How does a small helical protein hold on to a surface made largely of loops and polar groups? That is the problem at this site on Cupin, where acids, amides, an arginine and exposed backbone lie beside a few aromatic and aliphatic side chains. Polar groups give up water on binding, and they need well-placed partners in return.

The target sequence is: MDFPFLEEKVGNRLFLREFRENVDSDELIWHQDREDRIVTVVEANGWKLQMDNELPVLLKEGSVYSIPAYVYHRVIKGFGRLLVQVEKKT

We start from this 63-residue minibinder: MKDPKKVFEKYKEEFEELVKNGVKLTIGMQYAALHPELSNEEADEIIEEFVEFREEVNKKYLQ

Computed backbone of the complex, before any changes:
């Protein structure tokens, strides 16, 4: 299954994830993960995160977002690429 | 031409059954279940239907 992003492991349970500028917005699906995640935004211009049953929030460079396991969420495409650091918690 | 509301109608019985069995229906669950038959853009067009149905069935079976 192809993901809408490229990912590189940069430490123990720590990943650098890139959503390319030309990603198809329809590939940015609602989904849930089996592990809690801490997302730190490295580069974002107009990209948003939407948690289940909530309004989208603008992703701010340098900010940290927590995504609990098993909570549906999606990203919403902005301009340029989205670059995030993802820490997967047990 | 596809009518997103008619596509959604096909899934309502399945969603209702989940809620009867104790699953709380959410907006994200509805999007995920209908994709890719409904694109994200098509689902966005009928998000009010998702909100209304979620509230109705959760209230009916869960409170």
């Amino acid at each position: 299954m192809d993901f809408p992003f490229l990912e590189e492991k940069v430490g123990n349970r720590l990943f650098l994830r890139e959503f390319r500028e030309n990603v198809d917005s329809d590939e940015l699906i609602w989904h849930q993960d089996r592990e809690d995640r801490i997302v730190t935004v490295v580069e974002a211009n107009g990209w948003k995160l939407q948690m289940d049953n909530e309004l989208p929030v603008l992703l701010k460079e340098g900010s940290v977002y927590s995504i609990p396991a098993y909570v549906y969420h999606r990203v919403i495409k902005g301009f340029g690429r989205l670059l995030v650091q993802v820490e997967k918690k047990t | 031409m596809k009518d997103p509301k008619k596509v959604f109608e096909k899934y309502k019985e399945e969603f209702e059954e989940l809620v009867k069995n104790g699953v709380k229906l959410t907006i994200g669950m509805q999007y995920a279940a209908l994709h890719p038959e409904l694109s994200n853009e098509e689902a966005d067009e009928i998000i009010e239907e998702f909100v209304e149905f979620r509230e109705e069935v959760n209230k009916k079976y869960l409170q």

Every structure and outcome here is a model's prediction, untested by experiment.

At the outset, binder residues T26, I27 and G28 hydrogen-bond to the target's D52 and N53 loop. Along the binder's second helix, M29 and A32 rest against target Y72, and Y31 against target W30. Binder H35 and N40 reach the region around target D26, while binder D44 pairs with target R74. Mutations always refer to the binder, and each round builds on the current lead.

Round one combines E13K, L18I, I27Y and N40Q. E13 and L18, in the first helix, make no lasting target contact. I27 bonds through its backbone to target D52 and N53, and N40 bonds to target S25, D26 and L28. The variant scores far below the starting design. It has no reliable placement on the target, and we cannot single out a cause.

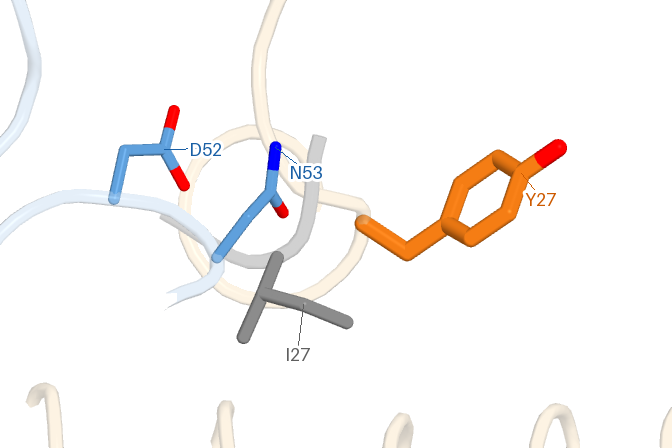
I27Y overlaid on the earlier pose near target D52 and N53, with the old side chain gray, the new one orange and target residues blue. Here and below, any dashes link polar atoms that lie close in one sampled model; the discussion ignores those that don't recur across predictions.

Round two tries D44Q, in the third helix, where the aspartate forms a salt bridge with target R74. Predicted affinity decreases sharply, and the binding position becomes uncertain. Glutamine can hydrogen-bond but carries no charge, so the ion pair probably helps anchor the binder.

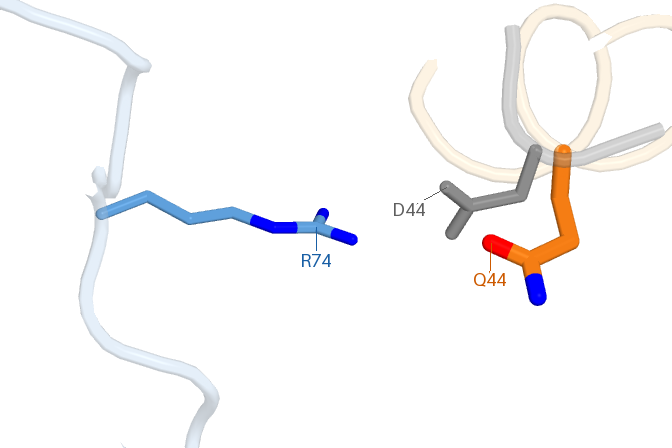
D44Q overlaid on the earlier pose beside target R74.

Round three brings I27D, H35Q, A43L and I47Q. I27 touches target D52 and N53, H35 bonds to target D26 and leans on I29, and neither A43 nor I47 has a steady partner. The combination is predicted to be beneficial, and all four carry forward in the new lead. D27 keeps the backbone bonds, while Q35 shifts to the backbone of target W30 and lies against I29 and W30. Q47 grazes target Q50, L43 stays out of contact, and binder R54 now rests on target N53. The broader polar network may help, but this round cannot divide the credit.

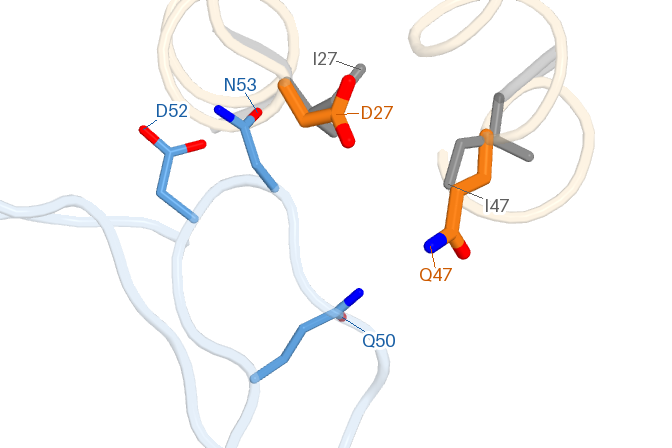
I27D and I47Q with target Q50, D52 and N53.

In round four, D44Q is paired with Q47R, changing the partner of target R74 and the residue that brushes target Q50. This ranks far worse than the current lead. Neither new side chain holds a target contact. Losing the salt bridge could be enough, although the arginine may add to the cost.

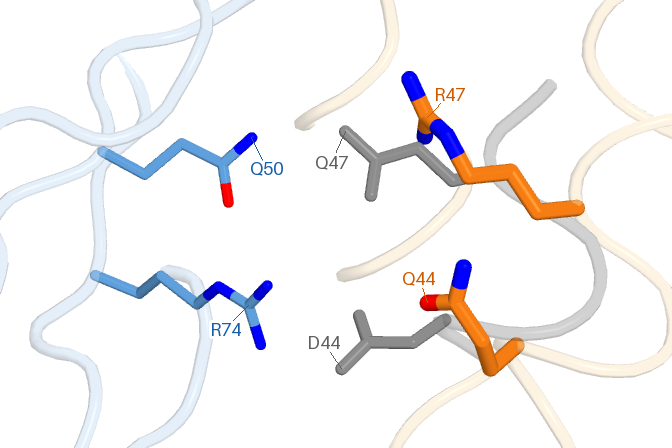
D44Q and Q47R with target Q50 and R74.

Round five makes A32K and R54D. A32 sits against target Y72, and R54 hydrogen-bonds to target N53. Predicted affinity is much lower, with no dependable docking arrangement. Lysine may crowd the tyrosine, or the short aspartate may fail to reach the asparagine.

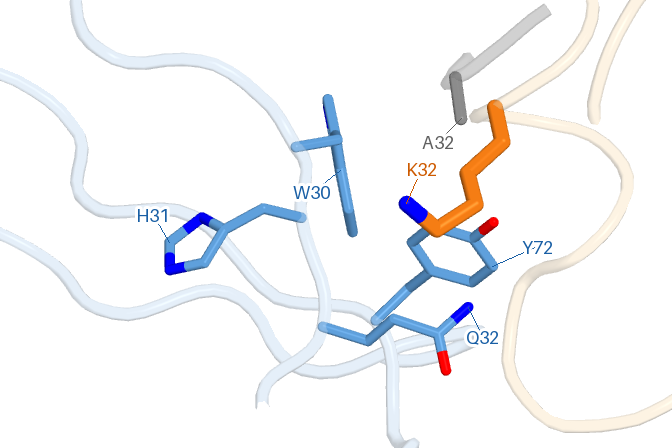
A32K overlaid on the earlier pose near target W30, H31, Q32 and Y72.

Round six takes Q47K and R54G, replacing the binder's contacts with target Q50 and N53. The pair is predicted to be strongly deleterious. Both positions disengage. Binder N40 gains a bond to target D26, but D27 loses its bond to target D52, and the salt bridge to R74 goes too. Perhaps these third-helix residues help seat the whole binder.

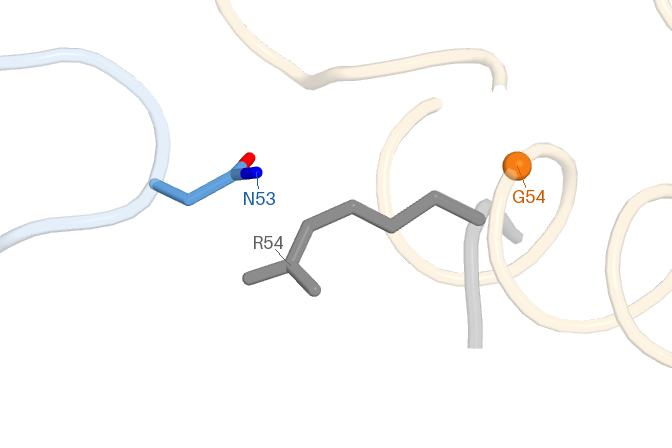
R54G beside target N53.

Round seven is Q35H, restoring the original residue where glutamine touches target I29 and bonds to the backbone of W30. It scores far below the current lead. Histidine still meets I29 but bonds to the backbone of target D26 instead, and binder R54 stops resting on N53. This single change shows that glutamine matters in this background, plausibly because its flexible amide can reach the W30 backbone.

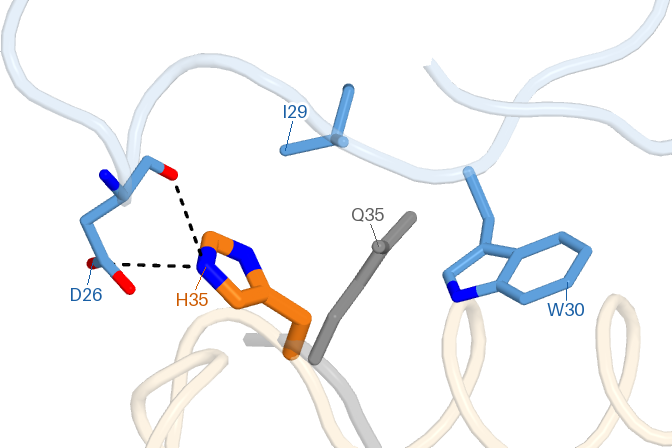
Q35H with target D26, I29 and W30.

Round eight combines G28P, A32I, Q35H and S39L. G28 bonds through its backbone to target D52, A32 meets Y72, Q35 meets I29 and W30, and the binder's loop residue S39 skims target D26. Predicted affinity decreases steeply, and no convincing complex emerges. Q35H was already costly alone, and proline has no backbone NH to offer an aspartate, so there are several suspects.

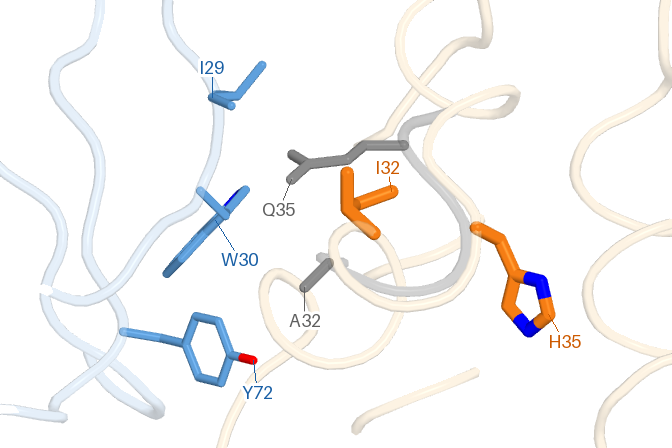
Q35H and A32I overlaid on the earlier pose near target I29, W30 and Y72.

For round nine we have D27N, Y31F, Q35M and Q47L. The old residues contact the target's D52 and N53 loop, W30, the I29 and W30 pair, and Q50, respectively. The variant ranks much worse, and its position on the target is unresolved. Methionine and leucine cannot reproduce glutamine's hydrogen bonding, which may contribute.

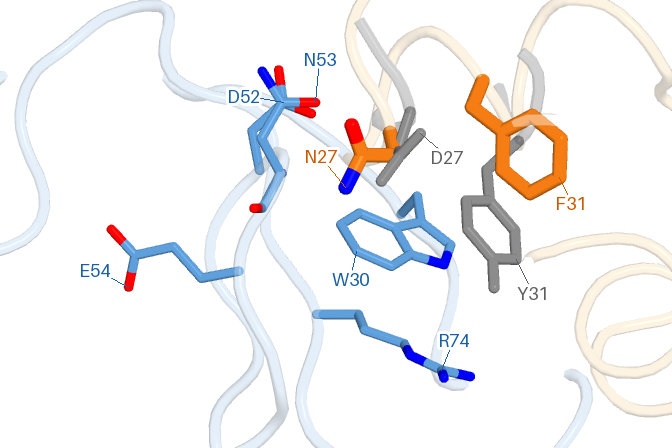
D27N and Y31F overlaid on the earlier pose near target W30, D52, N53 and R74.

Round ten tests T26K with Q47L. T26, in the loop before the second helix, hydrogen-bonds to target D52 and nestles against N53, while Q47 lightly touches Q50. Predicted affinity is far lower, with no trustworthy binding mode. A lysine near an aspartate looks attractive on paper, but it may not replace threonine's short-range fit. The leucine could also be responsible.

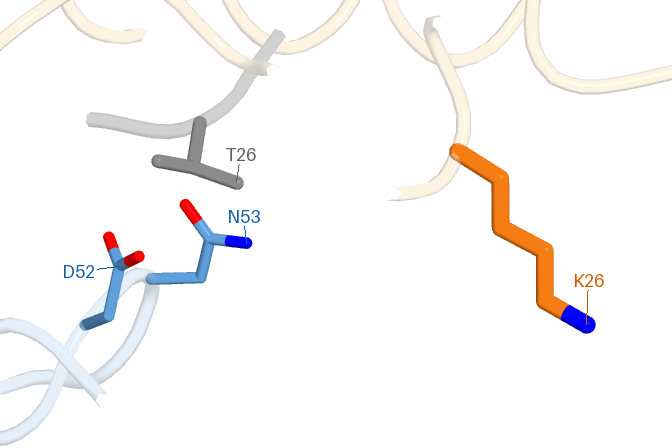
T26K overlaid on the earlier pose beside target D52 and N53.

Round eleven introduces K5L and N40M. K5, in the first helix, has no steady target contact, while N40, at the start of the third, bonds to target S25 and D26. Predicted affinity increases, and both mutations join the lead. M40 gives up the S25 bond, keeps its backbone bond to D26 and settles against target I29. That hydrophobic contact is a plausible reason, though L5, still out of contact, could act through the binder's fold.

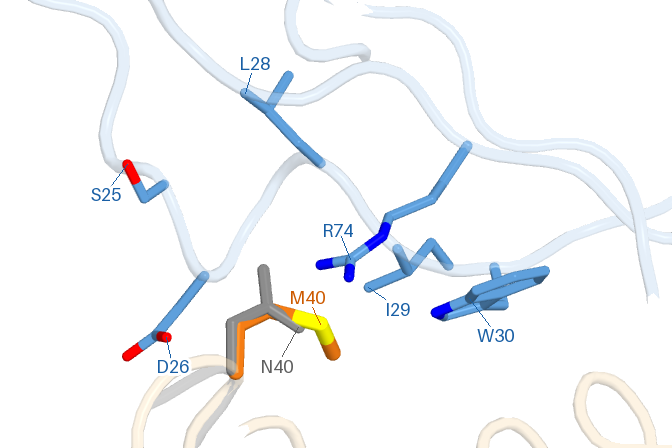
N40M with target S25, D26, L28, I29 and W30.

Round twelve makes D27Y, Y31D, Q35L and S39T, at positions facing the target's D52 and N53 loop, W30, I29 and the W30 backbone, and D26, respectively. The set is predicted to be highly deleterious, and the model cannot place it with confidence. Losing the amide at 35 or putting a charge against the tryptophan might each hurt.

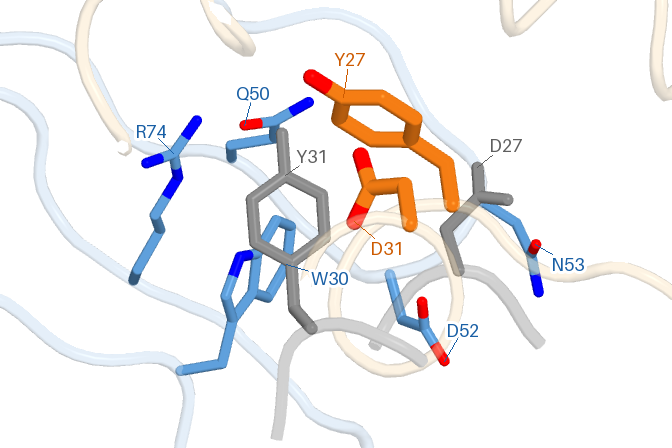
D27Y and Y31D with target W30, Q50, D52 and N53.

Round thirteen is Y31A, at the tyrosine lying against target W30. It scores above the current lead and takes its place. Alanine still touches W30, and binder Q35 regains a close contact with that residue which it lacked in the previous lead. Removing the ring probably lets the helix sit more snugly against the tryptophan.

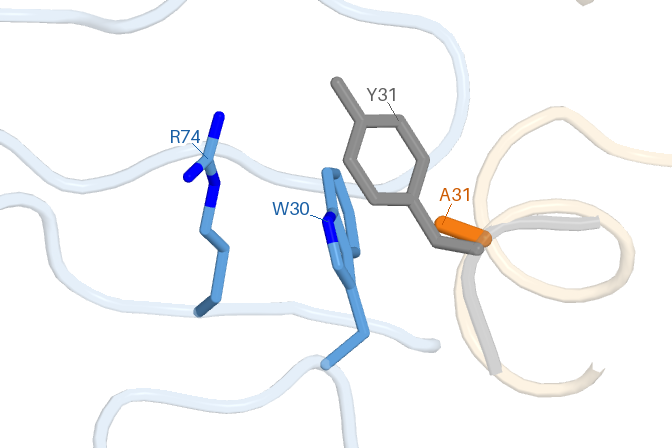
Y31A with target W30 and R74.

Round fourteen combines A31Y, A32V, M40Q and Q47E. The alanines touch target W30 and Y72, M40 contacts D26 and I29, and Q47 by now hydrogen-bonds to Q50. The result ranks far worse, without a well-defined complex. Restoring the tyrosine undoes the previous gain, but earlier leads tolerated it, so the other changes probably contribute.

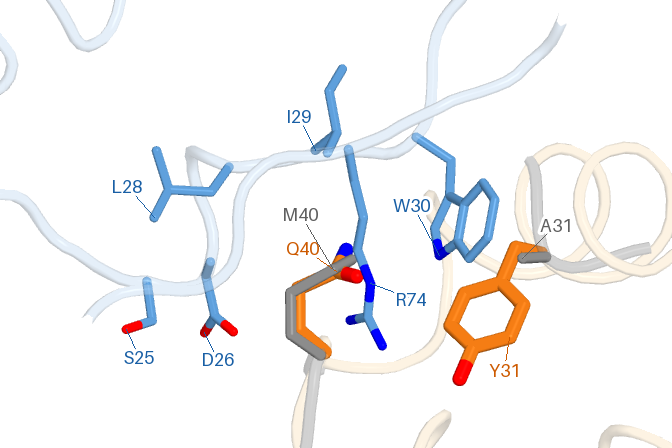
M40Q and A31Y with target D26, I29 and W30.

Round fifteen tries D27E, where the aspartate lies against target N53 and bonds through its backbone to D52 and N53. Predicted affinity decreases greatly. Glutamate keeps the N53 backbone bond but loses D52 and touches target W30. Binder D44, Q47 and R54 also lose their bonds to target R74, Q50 and N53. The charge is unchanged, so the extra methylene seems to shift the binder out of register.

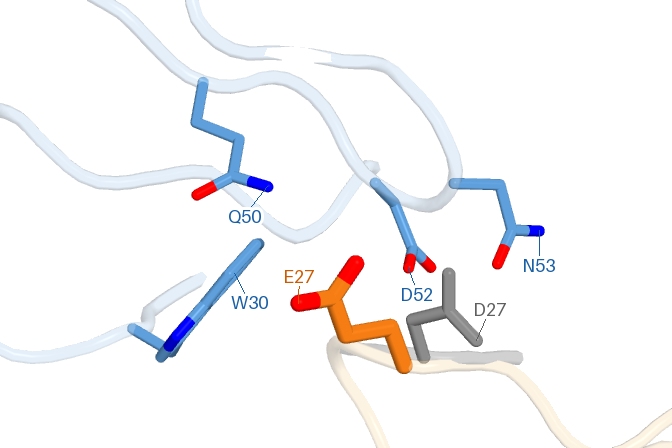
D27E with target W30, Q50, D52 and N53.

Round sixteen is D44L, at the salt bridge with target R74. Predicted affinity is lower, and the lead stays. Leucine only brushes the arginine and, like glutamine, cannot pair with its charge. The contacts do not explain why this loss is milder than with glutamine, which was tried in earlier backgrounds.

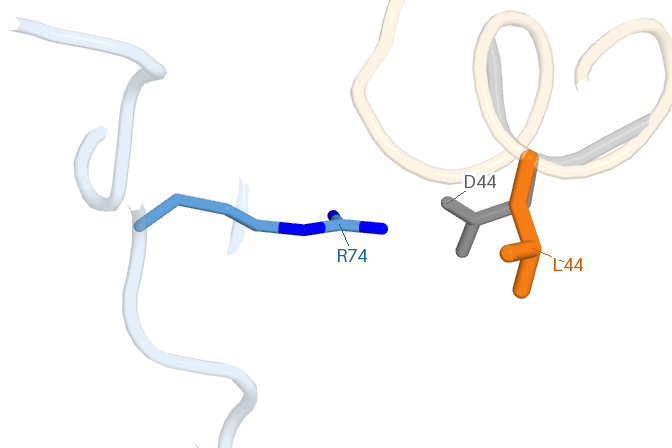
D44L beside target R74.

The best design is therefore the one from round thirteen, carrying K5L, I27D, Y31A, H35Q, N40M, A43L and I47Q. It ranks far better than the start, and its interface is predicted with confidence.

Its sequence is: MKDPLKVFEKYKEEFEELVKNGVKLTDGMQAAALQPELSMEELDEIQEEFVEFREEVNKKYLQ

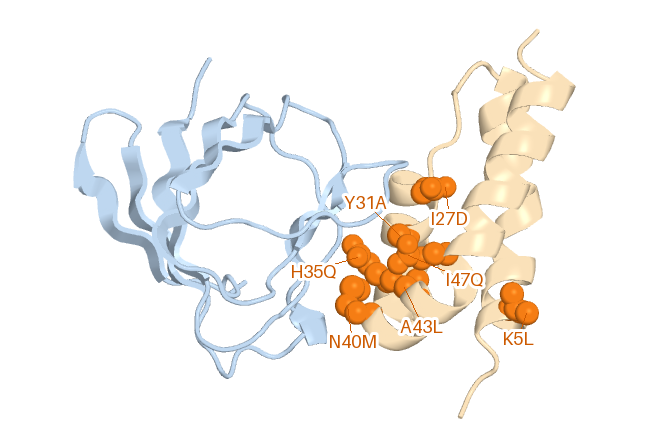
The final complex, with the target pale blue, the binder pale orange and side chains that differ from the start as orange spheres.

So what does this target want? The predictions favor a close fit of binder positions 26 to 28 against target D52 and N53, largely through backbone bonds, with aspartate preferred to the longer glutamate at 27. They favor a small residue at 31 against target W30, glutamine at 35 to reach the W30 backbone, and aspartate at 44 opposite target R74.

Less certainly, since none was changed alone, they favor T26 and G28, M29 and a small A32 against target Y72, hydrophobic M40 against target I29, and the hydrogen-bonding Q47 and R54 facing target Q50 and N53. By these predictions, the things to avoid are added bulk at 27 or 31, histidine at 35, and loss of the charge at 44.